The target is ribosome maturation factor RimM from Collinsella.

Target sequence: MRCLFRTIARIVKTHGSKGEVVAVAPRGLPFCLQAGLEVAIVPPSLDRDRFCLVESVSSERDRAAIIGFSGIHDLDAADSIVGCQVLASREDLALGSEFATLEELEGREVLDQHHGLLGTLIAIEETPAHPLWVVRDRNGRDILIPAVSAIILHVPDSGALEVSIPDGLLDLGANS

Starting minibinder sequence: MISYFEKYLKGFEKKELEEFLEVLKKLGYTVEEDEEVLRIYNKNGKLIGEVPFSPIKEGQLEYLYSVFLEELKKQ

Backbone model:
């Protein structure tokens, strides 16, 4: 089942003494935190509001950044959220369907406009540029499909995933 | 009685789930489990989410968080 709220970062350490933290996007996802975004820090705590706002984003590099959150303005508060995940509503995010999770997509058939059934989605790998869908064909060979908006056409709630793979891409995947 | 969480969850995910459920209980939610399903009810007794125990996968904790957060947004 597709979740409305999605994990978009994990808090890995504190930064400074005024409540900022370092947050890192999950593998295969671009960095989504920006000022004004409403988020939830999980696991929840009785001492924090259920939702808060991203107040600042600085030093963004390699899908990590320094984040200030509303209500978290000293080192003790920042320490309390190290190891937590940051979730946001998909309604507040501008993520294309190419960023759907393995949990949502595993086991689905992948159909190409020109080549028909390619196989079954078995994994999603990250790269610096985009996720890669790993599709296993009926012969047990793996086809690596860049998960980009030009290739990923339709990701329905259930059933087959629809793609449009350029011919050159299949030739590269077939070579060795 | 055997805890189905102990049977299907491991390590870090078990600890994080336990922390989440403890907060839910302190907020007045009810958590019920049987051999097949974990169920979460709000303060008014309304079922807000259920998760099958088998198989337990990495993304199921995210689902439980989403169910909780969605309920808060519907209020």
């Amino acid at each position: 089942m597709r979740c409305l709220f999605r994990t978009i970062a994990r808090i890995v350490k504190t930064h400074g003494s005024k409540g900022e933290v370092v947050a890192v996007a999950p593998r295969g996802l671009p960095f989504c935190l920006q000022a004004g975004l409403e988020v939830a820090i999980v696991p929840p705590s009785l001492d924090r509001d259920r939702f808060c706002l991203v107040e600042s984003v600085s030093s963004e590099r390699d899908r990590a950044a320094i984040i200030g959150f509303s209500g978290i303005h000293d080192l003790d508060a920042a320490d309390s959220i190290v190891g937590c995940q940051v979730l946001a509503s998909r309604e507040d995010l501008a993520l294309g369907s190419e960023f759907a999770t393995l949990e949502e997509l595993e086991g689905r058939e992948v159909l190409d406009q020109h080549h028909g059934l390619l196989g079954t989605l078995i994994a999603i790998e990250e790269t610096p540029a985009h996720p890669l869908w790993v599709v296993r064909d009926r012969n047990g060979r793996d086809i690596l499909i860049p998960a980009v908006s030009a290739i990923i056409l339709h990701v329905p709630d259930s059933g087959a995933l629809e793609v449009s793979i350029p011919d050159g891409l299949l030739d590269l995947g077939a070579n060795s | 009685m055997i805890s189905y969480f102990e049977k299907y969850l491991k390590g870090f995910e078990k600890k994080e789930l336990e922390e989440f459920l403890e907060v839910l209980k302190k907020l007045g939610y009810t958590v019920e489990e049987d051999e097949e399903v974990l169920r979460i009810y709000n303060k008014n007794g309304k079922l807000i989410g259920e998760v099958p125990f088998s198989p337990i996968k990495e993304g199921q904790l995210e689902y439980l968080y989403s169910v909780f957060l969605e309920e808060l947004k519907k209020q």

Every structure and effect described here comes from a computed prediction of the interface, not from measurement.

Round 1 mutates the binder from E to Q at position 62, Y to E at 65 and L to Y at 69, and is strongly disfavored by the calculation. In helix 3 of the parent, E62 hydrogen-bonds to target T7, Y65 lies against target V42 and P43, and L69 sits among target F5, A40, F51 and L87. The variant cannot be placed reliably. Tyrosine may crowd the leucine's site, and glutamate may suit a nonpolar surface poorly.

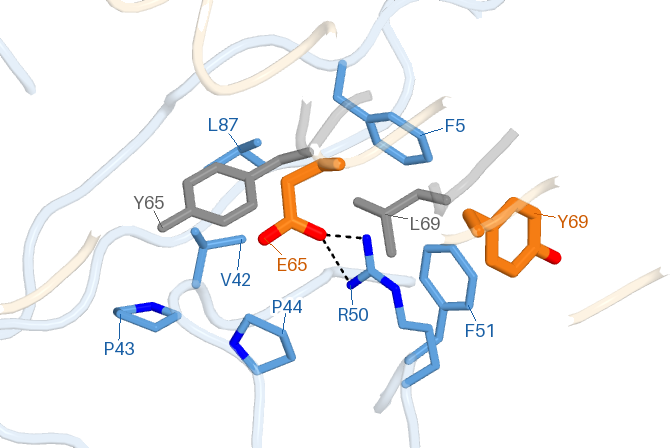
L to Y at 69 and Y to E at 65 near target F5, V42, P43 and F51, with old side chains gray, new ones orange and target residues blue. Each close-up shows one of several predicted models, with close polar atoms joined by dashes; the description keeps to bonds found in a majority of the models.

Round 2 changes G to D at position 59, L to G at 69 and E to D at 70; the calculation strongly disfavors it. Binder loop residue G59 only grazes target E103, whereas binder E70 rests on target L4 and F5. No dependable arrangement emerges, perhaps because glycine vacates the hydrophobic site of binder L69 and tends to destabilize helices.

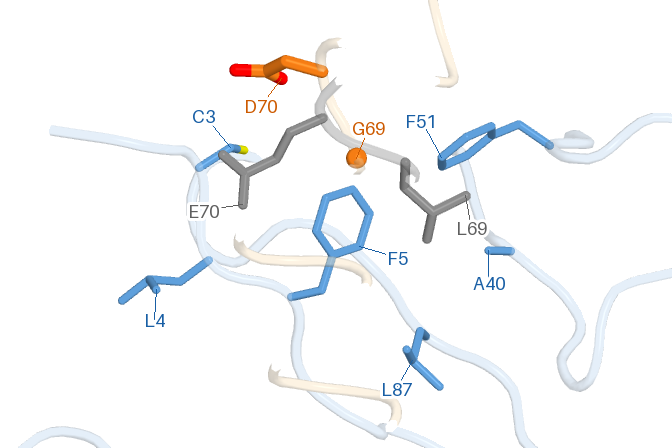
L to G at 69 and E to D at 70, with target L4, F5, A40, F51 and L87.

In round 3, L to V at position 69, E to H at 70 and L to Y at 72 are heavily disfavored. The original side chains cover neighboring patches, with binder L72 against target R50 and F51. Valine may reach less deeply than leucine, but the variant's placement is too uncertain to tell.

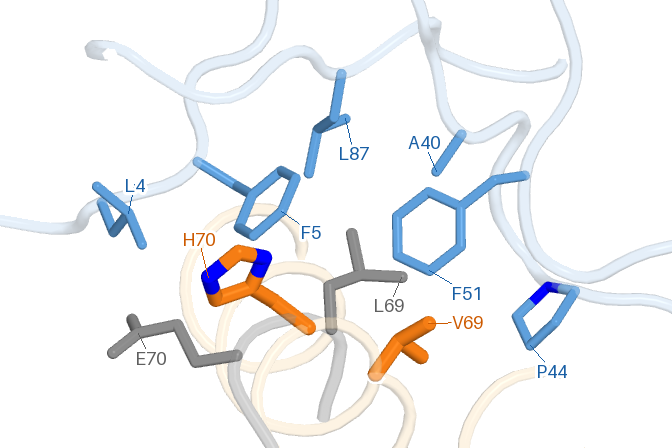
L to V at 69 and E to H at 70, overlaid on the parent's pose beside target L4, F5 and F51.

Round 4 introduces V to L at position 23, K to P at 57 and F to L at 68, a strongly disfavored set. Binder V23, in helix 2, and F68 both meet target P44, and F68 also touches target R50; binder loop residue K57 has no lasting contact. The new contacts are unresolved. Aromatic rings pack well against proline, so losing the phenylalanine may matter.

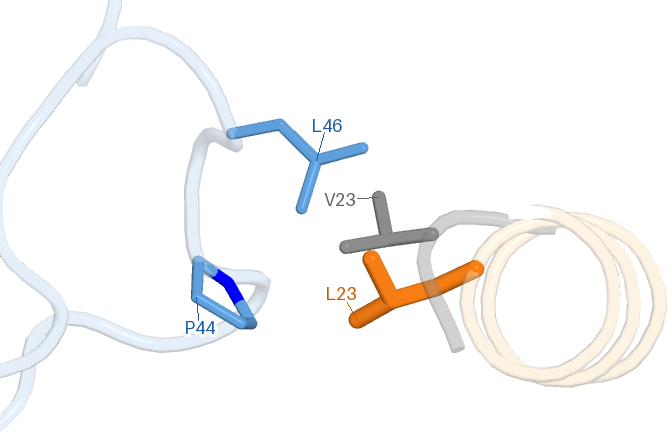
V to L at 23, with target P44 and L46.

Round 5 combines E to K at position 62, Y to S at 63 and L to M at 72, and the calculation weighs heavily against it. No trustworthy complex results. Lysine cannot accept hydrogen bonds from target T7 as glutamate can, and serine is probably too small to replace binder Y63 against target C3.

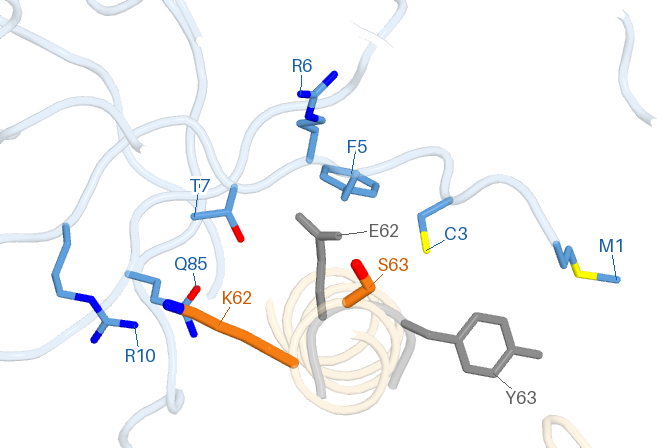
E to K at 62 and Y to S at 63, overlaid on the parent's pose near target C3, R6 and T7.

Round 6, with V to I at position 23, K to M at 26 and Y to M at 65, is strongly disfavored. In the parent, these side chains line target V42, P43, P44 and L46. The variant has no reliable placement although every replacement is nonpolar, suggesting that this stretch selects for shape as well as hydrophobicity.

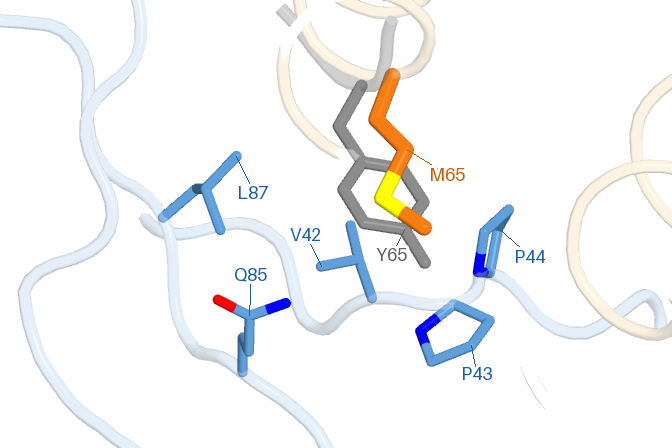
Y to M at 65, overlaid on the parent's pose beside target V42, P43 and P44.

Round 7 changes E to R at position 16, F to I at 20 and E to R at 70, which the calculation strongly disfavors. In the parent's helix 2, E16 touches target P43 and hydrogen-bonds to target Q85, while F20 lies on target P44. The variant's geometry is uncertain, and either charge reversal or the lost ring could be responsible.

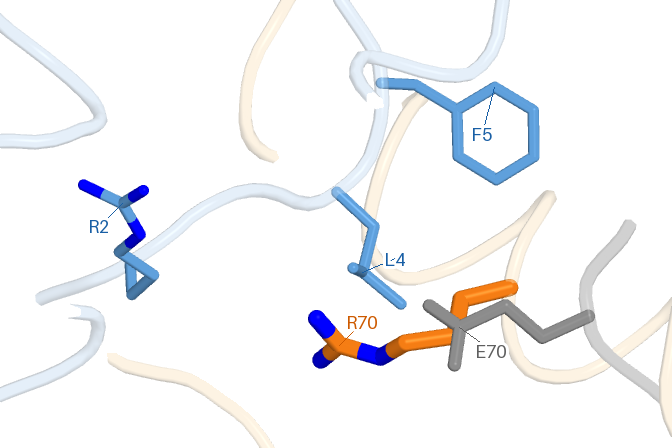
E to R at 70, with target R2, L4 and F5.

Round 8 brings E to Q at position 16, Y to F at 65 and L to E at 72, and is favored by the calculation. Binder Q16 keeps the contacts with target P43 and Q85 and adds a hydrogen bond to the backbone of target G83, plausibly because an amide can donate as well as accept. Binder F65 still covers target V42 and P43 without the hydroxyl. Binder E72 gives up target F51 but stays against R50, whose charge complements its own. No single mutation can be credited, and all three pass into the new parent.

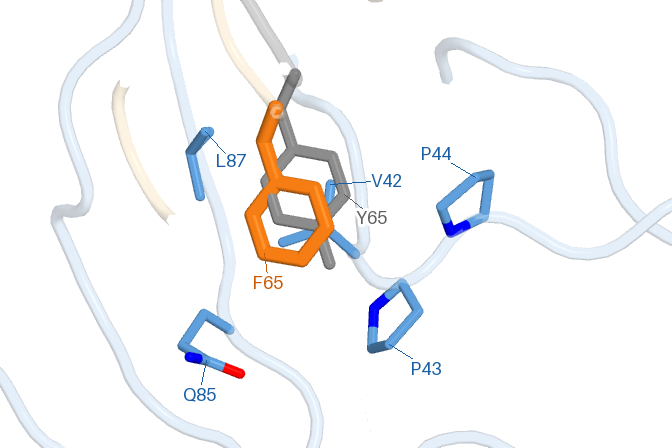
Y to F at 65, with target V42, P43, P44, Q85 and L87.

In round 9, V to L at position 23, K to L at 57 and E to Q at 70 are disfavored. Binder L23 extends beyond target P44 to S45 and L46, binder F65 gains target P44, and binder Q70 retains target L4 and F5. However, position 57 no longer brushes target M1 and E106, and binder E19 loses target P43. The added packing brings no net benefit, and the contacts do not clearly show why.

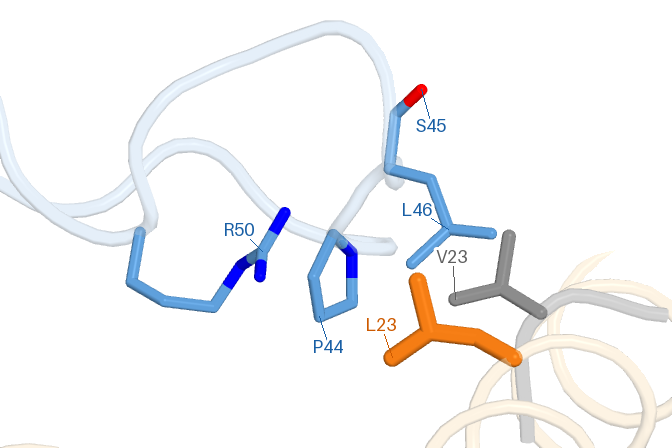
V to L at 23, with target P44, S45, L46 and R50.

Round 10 changes F to N at position 12, E to D at 62 and F to N at 68; the calculation strongly favors the parent. Binder F12 has no persistent target contact, and the variant cannot be positioned with confidence. Aspartate may fall short of target T7, while asparagine offers little nonpolar surface to target P44.

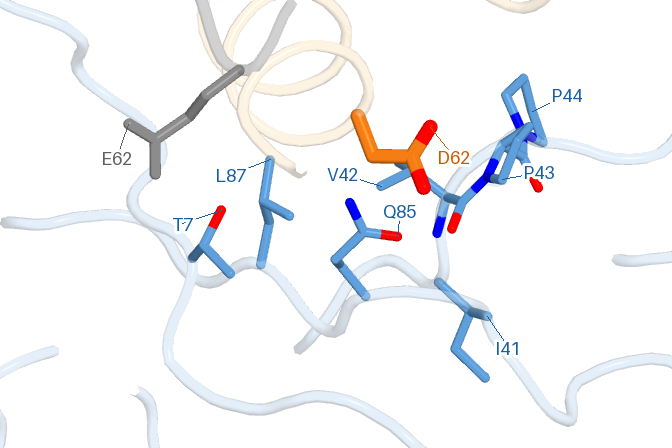
E to D at 62, overlaid on the parent's pose near target T7, V42 and Q85.

Round 11 substitutes E to R at position 62, E to D at 70 and K to Y at 73, and is heavily disfavored. Binder R62 trades the hydrogen bonds to target T7 for contact with target Q85 and a salt bridge to target E103. Binder D70 hydrogen-bonds to the target backbone at L4 and F5. Binder Y73 lies on target L4, F5 and F51 but lacks the lysine's salt bridge to target E38. Elsewhere, binder Q16 loses its bond to target Q85, and binder E19 and Y63 leave target P43 and M1, respectively. The new interactions apparently fail to repay these losses.

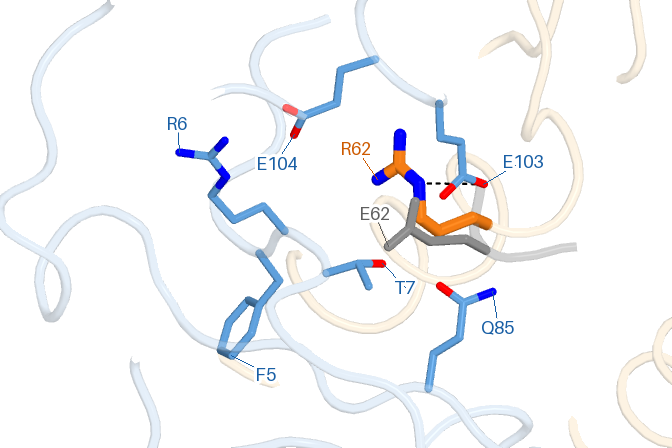
E to R at 62, with target R6, T7, Q85 and E103.

Round 12 makes F to E at position 12, L to E at 27 and F to W at 68, a combination the calculation disfavors. Binder E27 keeps target L46 and adds a salt bridge to target R50, binder W68 preserves contact with target P44 and R50, and binder F65 gains target L87. Binder E12 only skims target R10 and G83. These contacts leave the result unexplained, although putting charges in place of hydrophobic residues could disturb the binder's own packing.

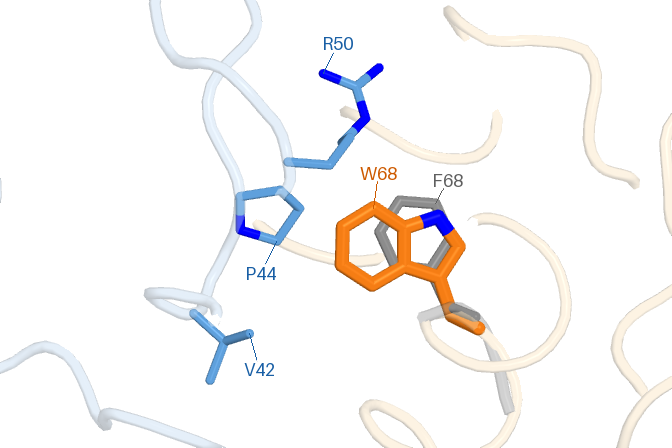
F to W at 68, with target V42, P44 and R50.

In round 13, E to M at position 6, I to F at 56 and E to D at 71 are favored, and the variant becomes the parent. These positions lie in helix 1, a loop and helix 3, and none consistently touches the target before or after. Elsewhere, binder V23 gains target L46, and binder E62 forms a salt bridge with target R6. The benefit is presumably indirect, perhaps an adjustment in how the helices sit, and cannot be assigned to one mutation.

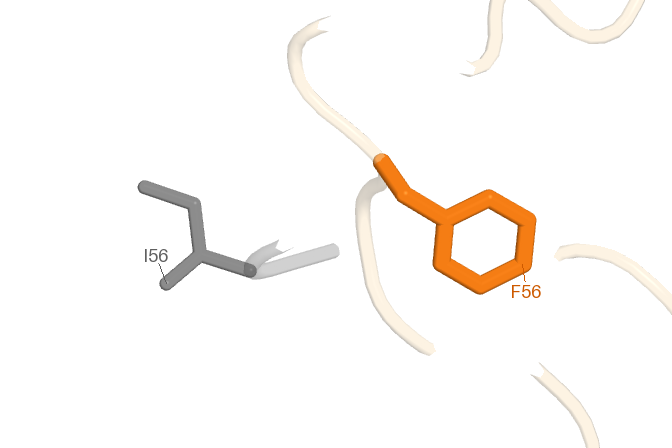
I to F at 56, with the earlier binder overlaid on the new pose and no target residue near enough to draw.

Round 14 changes V to W at position 23, F to L at 68 and E to Y at 70, and is strongly disfavored by the calculation. Binder W23 spreads over target P44, S45, L46 and R50, but binder L68 makes no stable contact and binder Y70 keeps target L4 without F5. The binder shifts: its F12 takes over target P43, and its Q16 abandons target P43, G83 and Q85 for backbone bonds to target S80 and V82. The bulky tryptophan, together with the smaller residue at 68, may displace helix 2.

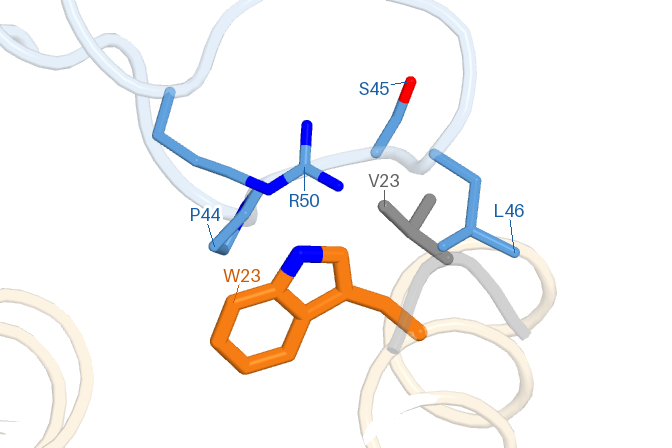
V to W at 23, with target P44, S45, L46 and R50.

Round 15 introduces L to F at position 9, Q to R at 16 and F to Y at 65; the calculation disfavors it. Position 9 still has no regular target contact, and binder Y65 covers target V42 and P43 as before. Binder R16 touches target P43 but loses the hydrogen bonds to target G83 and Q85, suggesting that arginine fits this polar site less well. Contact between binder V23 and target L46 also disappears, as does the bridge from binder E62 to target R6.

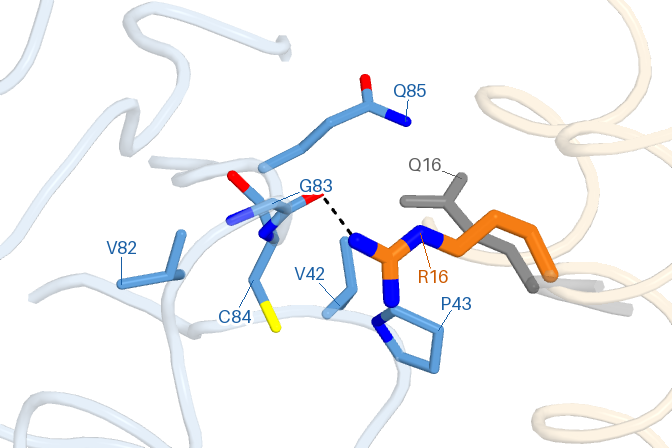
Q to R at 16, with target P43, G83 and Q85.

The best design is that of round 13, which the calculation strongly favors over the start and models with a confident interface. It carries E to M at position 6, E to Q at 16, I to F at 56, Y to F at 65, E to D at 71 and L to E at 72.

Final sequence: MISYFMKYLKGFEKKQLEEFLEVLKKLGYTVEEDEEVLRIYNKNGKLIGEVPFSPFKEGQLEYLFSVFLEDEKKQ

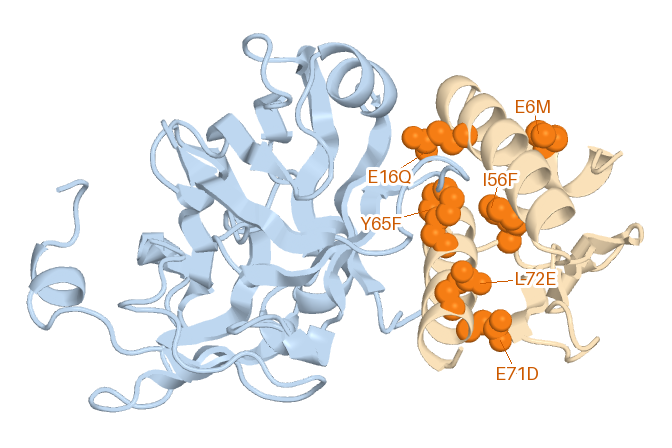
The whole final complex, with the target pale blue, the binder pale orange and side chains that differ from the start as orange spheres.

The predictions favor a closely fitted interface built from binder helices 2 and 3. On helix 3, they favor leucine at 69 among target F5, A40, F51 and L87, phenylalanines at 65 and 68 along target V42 to P44, and tyrosine at 63 against target M1 and C3. On helix 2, binder F20, a compact V23, K26 and L27 cover target P44 and L46.

Around this packing, the preferred polar residues are glutamine at 16 for target G83 and Q85, glutamate at 62 for target R6 and T7, and lysine at 73 for target E38. Binder E70 rests on target L4 and F5, and binder E72 on target R50. Binder S66, never varied, hydrogen-bonds to the target backbone at L4 and F5.

Because mutations always come in groups, the cautions for individual positions are inferences. The predictions argue against replacing binder E62, F68, L69 or E70, enlarging binder V23, or placing arginine at 16, and against gaining new contacts at the expense of the established hydrogen bonds and salt bridges.